Substitutions in a minibinder against a DUF5071 protein

The target is a DUF5071 domain-containing protein from Pseudomonadota, possibly one domain of it: MCSDLAALLPRDKFDTERAEAIVALGFPAVEPIVPALLEWMQDMNWPVAQVLQPFLAGIGTPLYPHLRRILQADDDV

The starting minibinder: PPPDRVPMIMSREFAEYLVEGLKKLAEKRSELELVIEEEDLGDNRVRVTVRSKKPGMEEAFVEVLVEILQIQAEILAILRNQ

Structure prediction before any mutation:
Amino acid sequence: MCSDLAALLPRDKFDTERAEAIVALGFPAVEPIVPALLEWMQDMNWPVAQVLQPFLAGIGTPLYPHLRRILQADDDV
Amino acid sequence: PPPDRVPMIMSREFAEYLVEGLKKLAEKRSELELVIEEEDLGDNRVRVTVRSKKPGMEEAFVEVLVEILQIQAEILAILRNQ
């Protein structure tokens, strides 16, 4: 399953098929790759970002640890 | 602690909706003293940055990120109906 999750990561900003597969698999099944999915949110013009955004927004409080980790790592330390 | 800022790139139309939502969020979370910055990058790309002027407010700022995600979802729904 974990190796299969890595295969679901979008290969570029236009790979909405993989993004849709991630949404279909759902949370918490995709939790191990959520940090990677959040990286796609940097530009909302990207089709992959637009597919993933409502899914990520719907996760709720389980998303908090992943967001906290990103904030701690996101500066140039 | 890391800086409390979130830059986001989007279309100009998306940015207009987001900035209005962020102004309401900044009023709701006035204790964080949120700053909303816009930078026009050209080619229908705008960078909107949200940051807190108060260091050490990481947990409250995580809540801001979640609220931004909710606002973005609403904007996407609006734009998809055009």
């Amino acid at each position: 399953m974990c190796s299969d999750l890595a295969a679901l990561l979008p290969r570029d900003k236009f790979d909405t098929e993989r993004a849709e597969a991630i949404v279909a698999l759902g949370f918490p099944a995709v939790e191990p790759i959520v940090p990677a999915l959040l990286e796609w949110m940097q530009d909302m013009n990207w089709p992959v970002a637009q597919v993933l955004q409502p899914f990520l927004a719907g996760i709720g409080t389980p998303l908090y640890p992943h967001l906290r980790r990103i904030l701690q790592a996101d500066d140039d330390v | 602690p890391p800086p409390d800022r979130v830059p986001m790139i989007m279309s100009r139309e998306f940015a207009e909706y987001l900035v209005e939502g962020l102004k309401k969020l900044a009023e709701k979370r006035s204790e964080l003293e949120l700053v909303i910055e816009e930078e026009d990058l050209g080619d229908n790309r705008v960078r909107v940055t949200v940051r807190s002027k108060k260091p050490g407010m990481e947990e409250a700022f995580v809540e801001v990120l979640v609220e931004i995600l909710q606002i973005q979802a609403e904007i996407l729904a609006i734009l998809r109906n055009q």

Every structure and outcome here comes from comparing computed models, and none is measured.

Would changing binder Leu65 to Phe and Leu69 to Phe outcompete the starting design, our first incumbent? No, it is predicted to lose. Both sit in the binder's second helix. Phe65 keeps target Leu67 and Leu71, while Phe69 gains hydrophobic neighbours including Leu38, Met41 and Leu63. Extra contact need not mean better fit, and these contacts leave the loss unexplained.

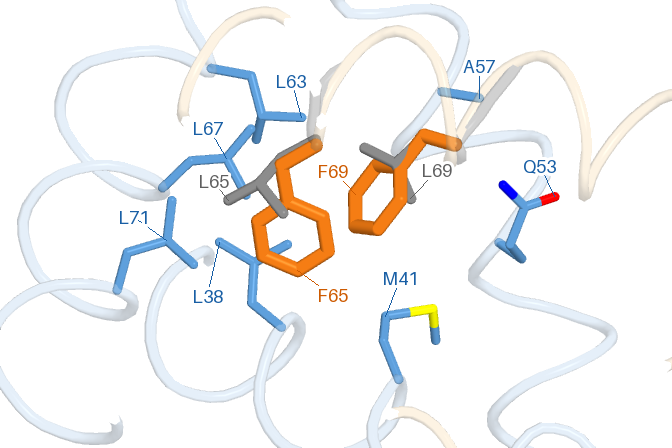
Leu65 to Phe and Leu69 to Phe, old side chains gray and new orange, with target Leu38, Met41, Leu67 and Leu71 in blue. Each close-up shows one of several predicted models, with close polar atoms joined by dashes; the discussion ignores those that don't recur across predictions.

Should Leu65 to Ile, Gln70 to Tyr and Gln72 to Gly bind worse than the incumbent? Yes, worse in the prediction. Tyr70 rests against target Ala57, where glutamine made a backbone hydrogen bond, and Gly72 hardly reaches target Gln53. Binder Ala73 also loses its bond to Gln53. Lost hydrogen bonds or a helix loosened by glycine could be responsible.

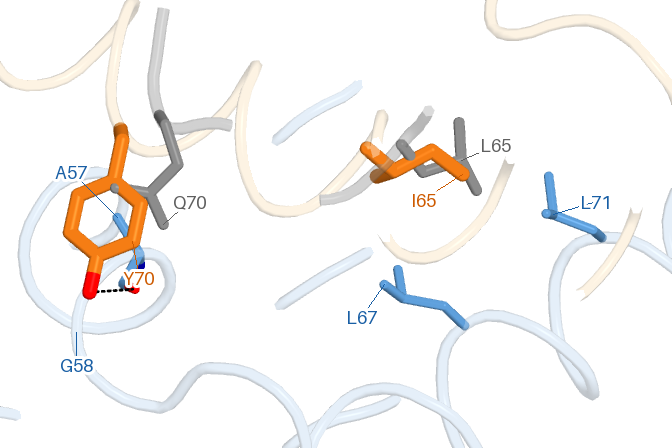
Leu65 to Ile and Gln70 to Tyr, with target Ala57, Leu67 and Leu71.

Is Glu59 to Asn with Val62 to Phe and Glu63 to Lys better, worse or equivalent? Far worse, by prediction. In the incumbent's second helix, Glu59 forms a salt bridge with target Arg68, and the other two lie against target Tyr64. The variant cannot be placed reliably, so no single substitution takes the blame.

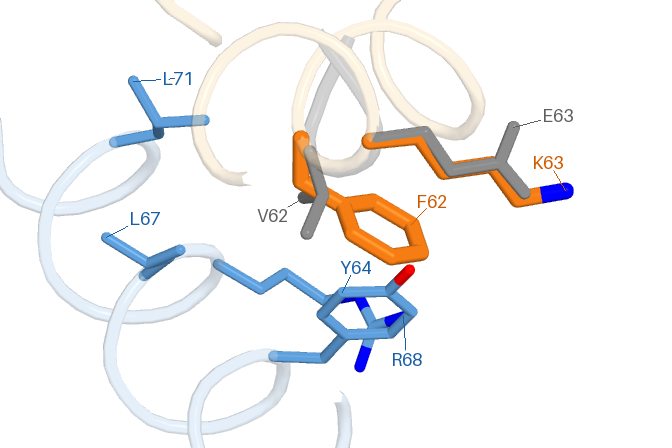
Val62 to Phe and Glu63 to Lys, with target Tyr64, Leu67 and Arg68.

Would Pro1 to Lys, Pro2 to Leu and Gln72 to Tyr beat the incumbent? No, they are expected to lose heavily. The binder's terminal prolines lie near target Asp75, and its Gln72 meets target Gln53. The new arrangement is too uncertain to reveal the cause.

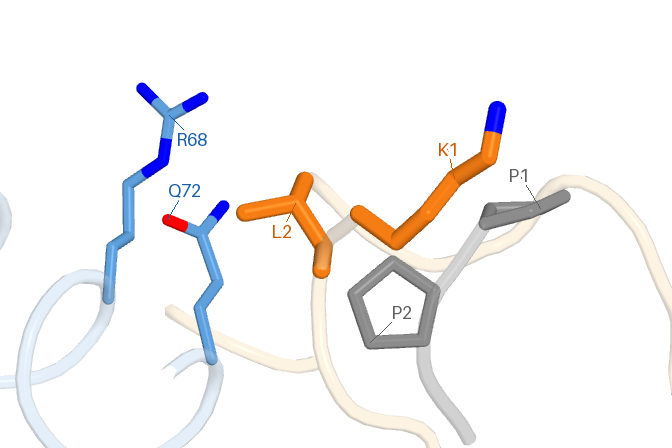
Pro1 to Lys and Pro2 to Leu, old binder overlaid on the new pose, with target Arg68 and Gln72.

Should Ala73 to Leu weaken binding? Yes, the predicted loss is large. Binder Ala73, in the second helix, lies close enough for its backbone to hydrogen-bond with target Gln53. With leucine no dependable complex emerges, suggesting there is little room for a bigger side chain.

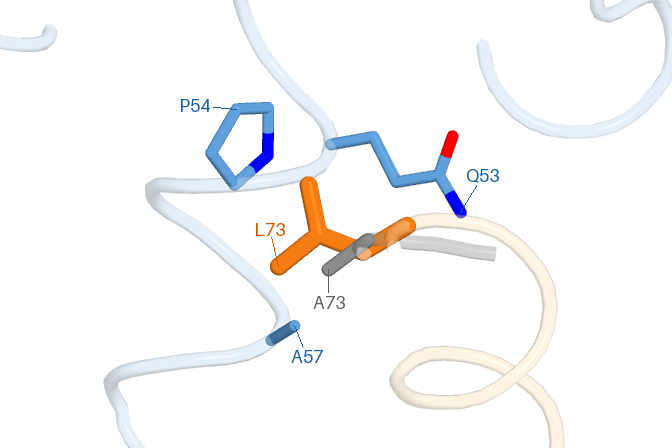
Ala73 to Leu, with target Gln53, Pro54 and Ala57.

How does Val50 to Leu compare: better, worse or equivalent? It is computed to be about equivalent, and the incumbent stays. Neither side chain at this position in the binder's third strand makes lasting contact with the target.

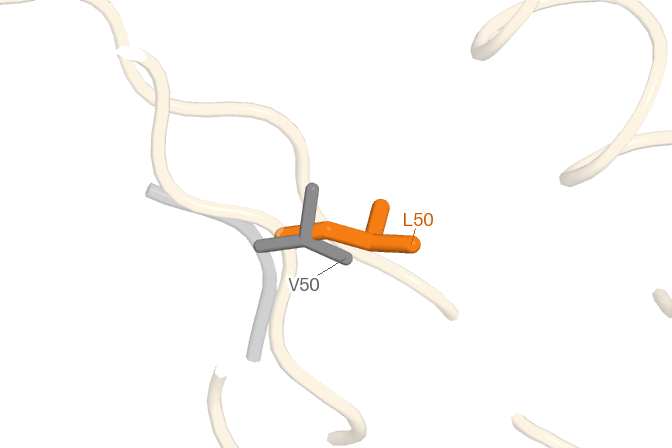
Val50 to Leu, with no target residue near enough to draw.

Would Met8 to Ser outcompete the incumbent? Yes, it is predicted to, and it is carried forward. Methionine in the binder's first strand only grazes target Gln42, whereas serine hydrogen-bonds to the backbone of target Met41. A short polar side chain probably suits this close approach to the target's main chain.

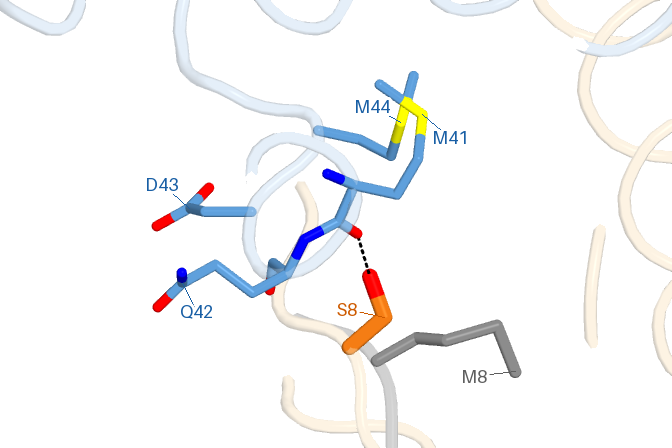
Met8 to Ser, with target Met41, Gln42, Asp43 and Met44.

Should Pro2 to Val, Ser8 to Lys and Ala73 to Leu bind worse than this new incumbent? Yes, far worse in the models, with no trustworthy placement. Lysine removes the hydroxyl that bonds to target Met41, but Leu73 was already damaging alone and may be enough to explain the result.

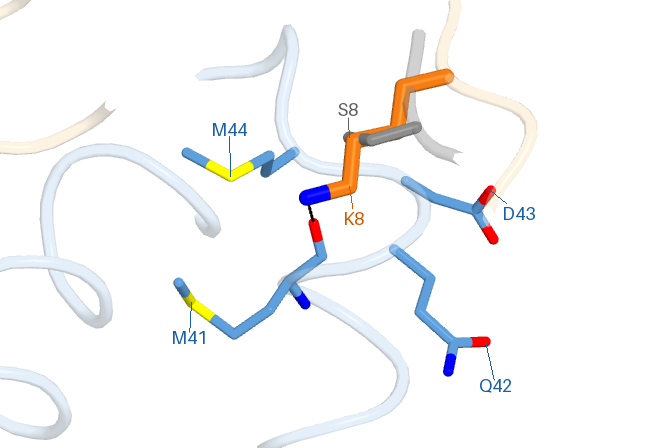
Ser8 to Lys, with target Met41, Gln42, Asp43 and Met44.

Do Arg5 to His, Val66 to Met and Arg80 to Gln make a better, worse or equivalent binder? A better one, by prediction, and all three are kept. Valine in the second helix touches only target Tyr64, while the longer, flexible methionine also reaches Ala57, Gly60, Leu63 and Leu67. His5 and Gln80 merely brush target Asp74 and Gln50. Filling the hydrophobic patch seems the likeliest benefit, though this step does not isolate it.

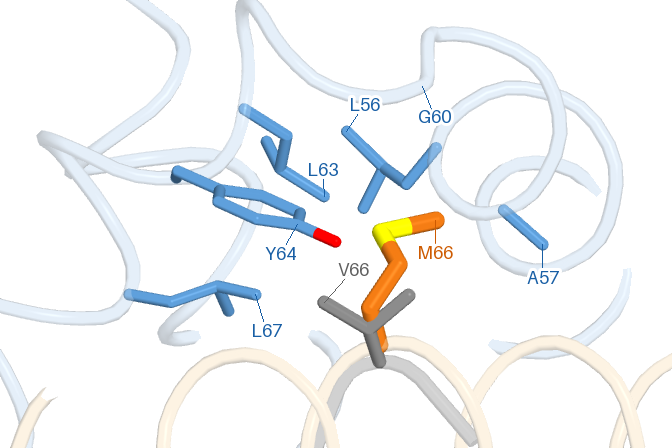
Val66 to Met, with target Ala57, Gly60, Leu63, Tyr64 and Leu67.

Would His5 to Arg, Ser8 to Met and Met66 to Glu displace the incumbent? No, weaker binding is expected. Met8 gives up serine's hydrogen bond, here to the backbone of target Gln42, and Glu66 retains only target Tyr64. A charge probably suits that nonpolar patch poorly, although the effects cannot be separated.

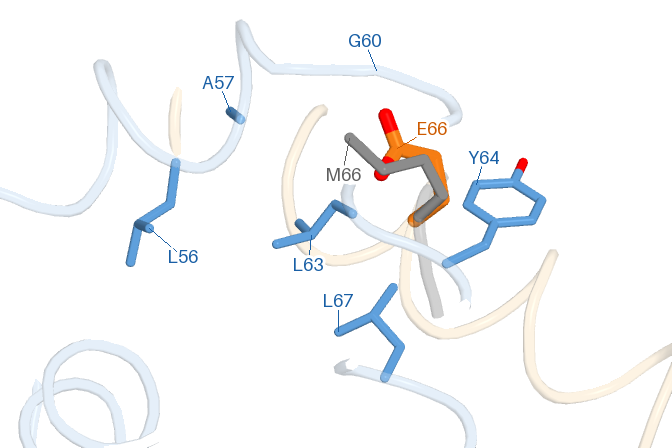
Met66 to Glu, with target Ala57, Leu63, Tyr64 and Leu67.

Should Asp4 to Gly and Pro7 to Arg bind worse? No, they are predicted to bind better, and both join the incumbent. Proline in the first strand scarcely meets target Met41, while arginine lies against target Asp76 and pairs with its negative charge. That salt bridge is a plausible cause, though loop position 4, without stable contact before or after, could help indirectly.

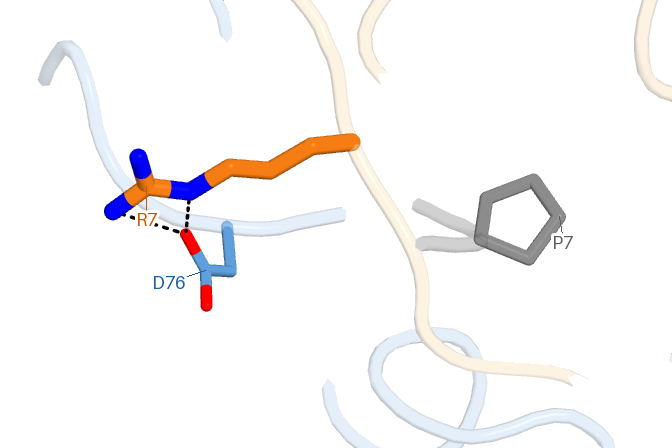
Pro7 to Arg, old binder overlaid on the new pose, with target Asp76.

Is Glu59 to Asn alone better, worse or equivalent? About equivalent in the models, so Glu59 stays. The salt bridge to target Arg68 becomes a hydrogen bond, suggesting that a neutral polar partner is enough here.

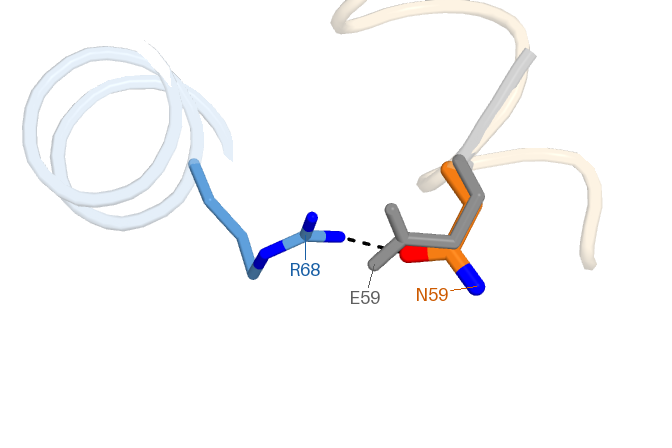
Glu59 to Asn, with target Arg68.

Would Ile9 to Tyr, Glu59 to Asp and Leu69 to Lys outcompete the incumbent? No, they are predicted to lose badly, and their position on the target is uncertain. Binder Ile9 pairs its backbone with target Gln42 and Met44, and Leu69 nestles against target Ala57 and Leu67. Disturbing that pairing or burying lysine's charge could each be costly.

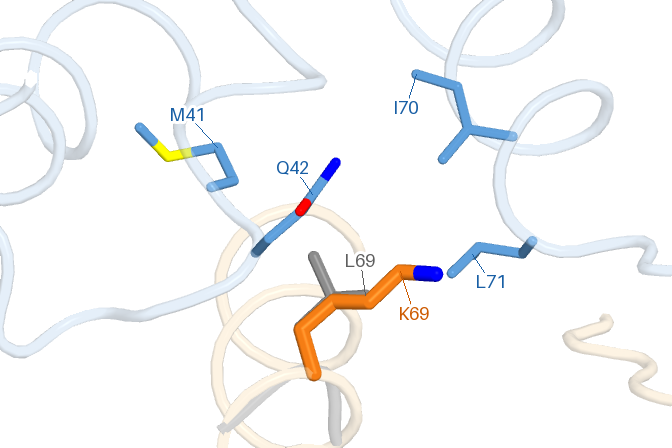
Leu69 to Lys, old binder overlaid on the new pose, with target Met41, Gln42, Ile70 and Leu71.

Should Glu59 to Phe and Phe61 to Glu weaken binding? Yes, greatly, according to a prediction that finds no convincing complex. The swap removes a polar partner from target Arg68 and a hydrophobic one from target Leu71, so the chemistry may be mismatched at both sites.

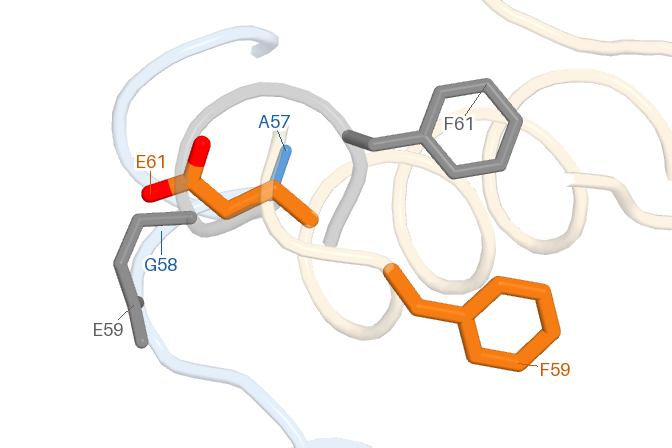
Glu59 to Phe and Phe61 to Glu, old binder overlaid on the new pose, with target Ala57 and Gly58.

What of Ile9 to Thr: better, worse or equivalent? Its computed binding is far worse. This first-strand position loses its backbone hydrogen bonds to target Gln42 and Met44 and its contact with Asp43. Threonine has the same backbone, so isoleucine's larger, nonpolar side chain presumably helps hold the strand in place.

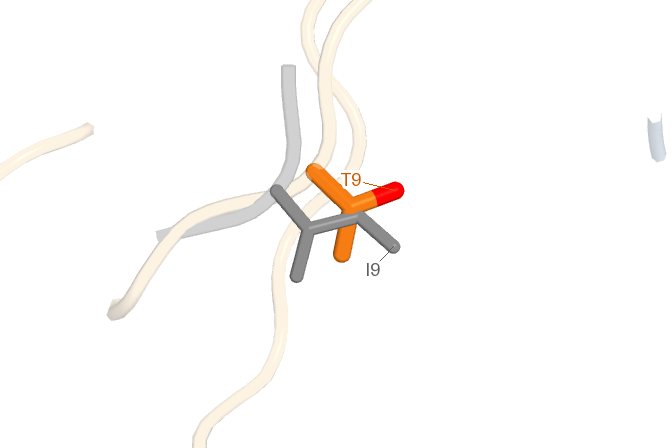
Ile9 to Thr, old binder overlaid on the new pose, with no target residue near enough to draw.

Would Arg45 to Gln beat the incumbent? Probably not, as the predictions look evenly matched, and Arg45 stays. Glutamine in the binder's third strand hydrogen-bonds to target Asn45, which arginine only skims. The new bond may do little more than replace one with water.

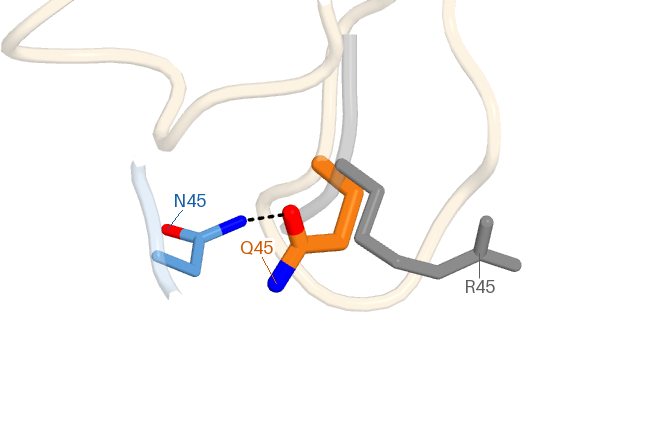
Arg45 to Gln, with target Asn45.

Should Met66 to Val bind worse than the incumbent? Yes, it is predicted to bind far worse. Valine keeps target Tyr64 but lets go of Ala57, Gly60, Leu63 and Leu67. This reversal isolates position 66 and supports the idea that methionine's reach drove the earlier gain.

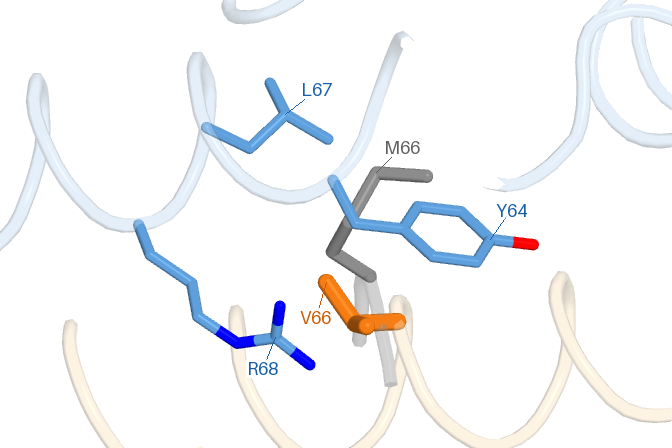
Met66 to Val, old binder overlaid on the new pose, with target Tyr64, Leu67 and Arg68.

Are Arg7 to Asn and Met10 to Asn better, worse or equivalent? Worse, as modelled. Asn7 trades the salt bridge with target Asp76 for a backbone hydrogen bond with Val77, and binder Ser8 loses its bonds to target Met41 and Gln42. Position 10 remains marginal, so the losses around position 7 seem the likelier cause.

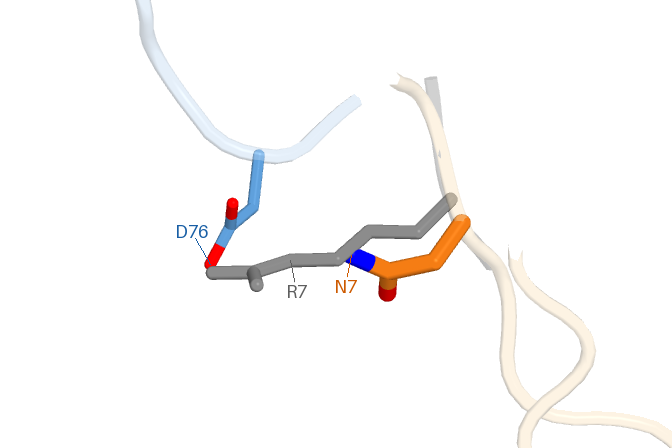
Arg7 to Asn, with target Asp76.

The best design carries Asp4 to Gly, Arg5 to His, Pro7 to Arg, Met8 to Ser, Val66 to Met and Arg80 to Gln, and is predicted to bind far better than the start: PPPGHVRSIMSREFAEYLVEGLKKLAEKRSELELVIEEEDLGDNRVRVTVRSKKPGMEEAFVEVLMEILQIQAEILAILQNQ

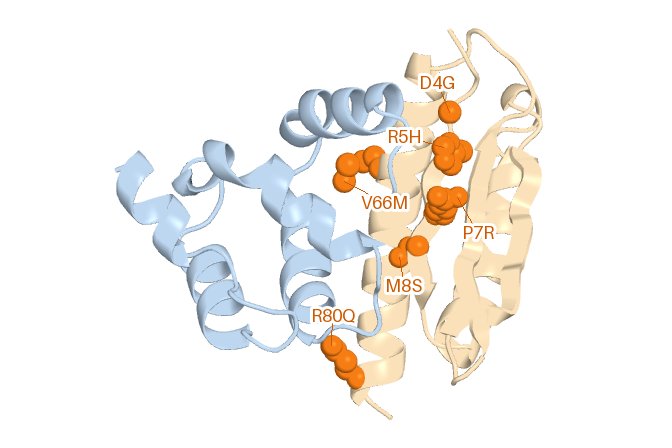
The final complex, target pale blue and binder pale orange, with side chains that differ from the start as orange spheres.

The predictions favor a binder that holds this target with both a strand and a helix. On the strand, they favor Ile9 pairing with target Gln42 and Met44, a small hydrogen-bonding side chain at 8, and a long positive one at 7 facing target Asp76.

On the helix, they favor a long, flexible hydrophobic side chain at 66, with Phe61, Val62, Leu65 and Leu69 covering the surface around target Leu67 and Leu71, and Leu76 against target Met44 and Pro54. Position 73 does better small, and 59 can meet target Arg68 with either glutamate or asparagine.

They disfavor threonine at 9, valine at 66 and leucine at 73. Less certainly, because those substitutions came in groups, they also disfavor charges at 61, 66 and 69 and aromatic rings at 65 and 69.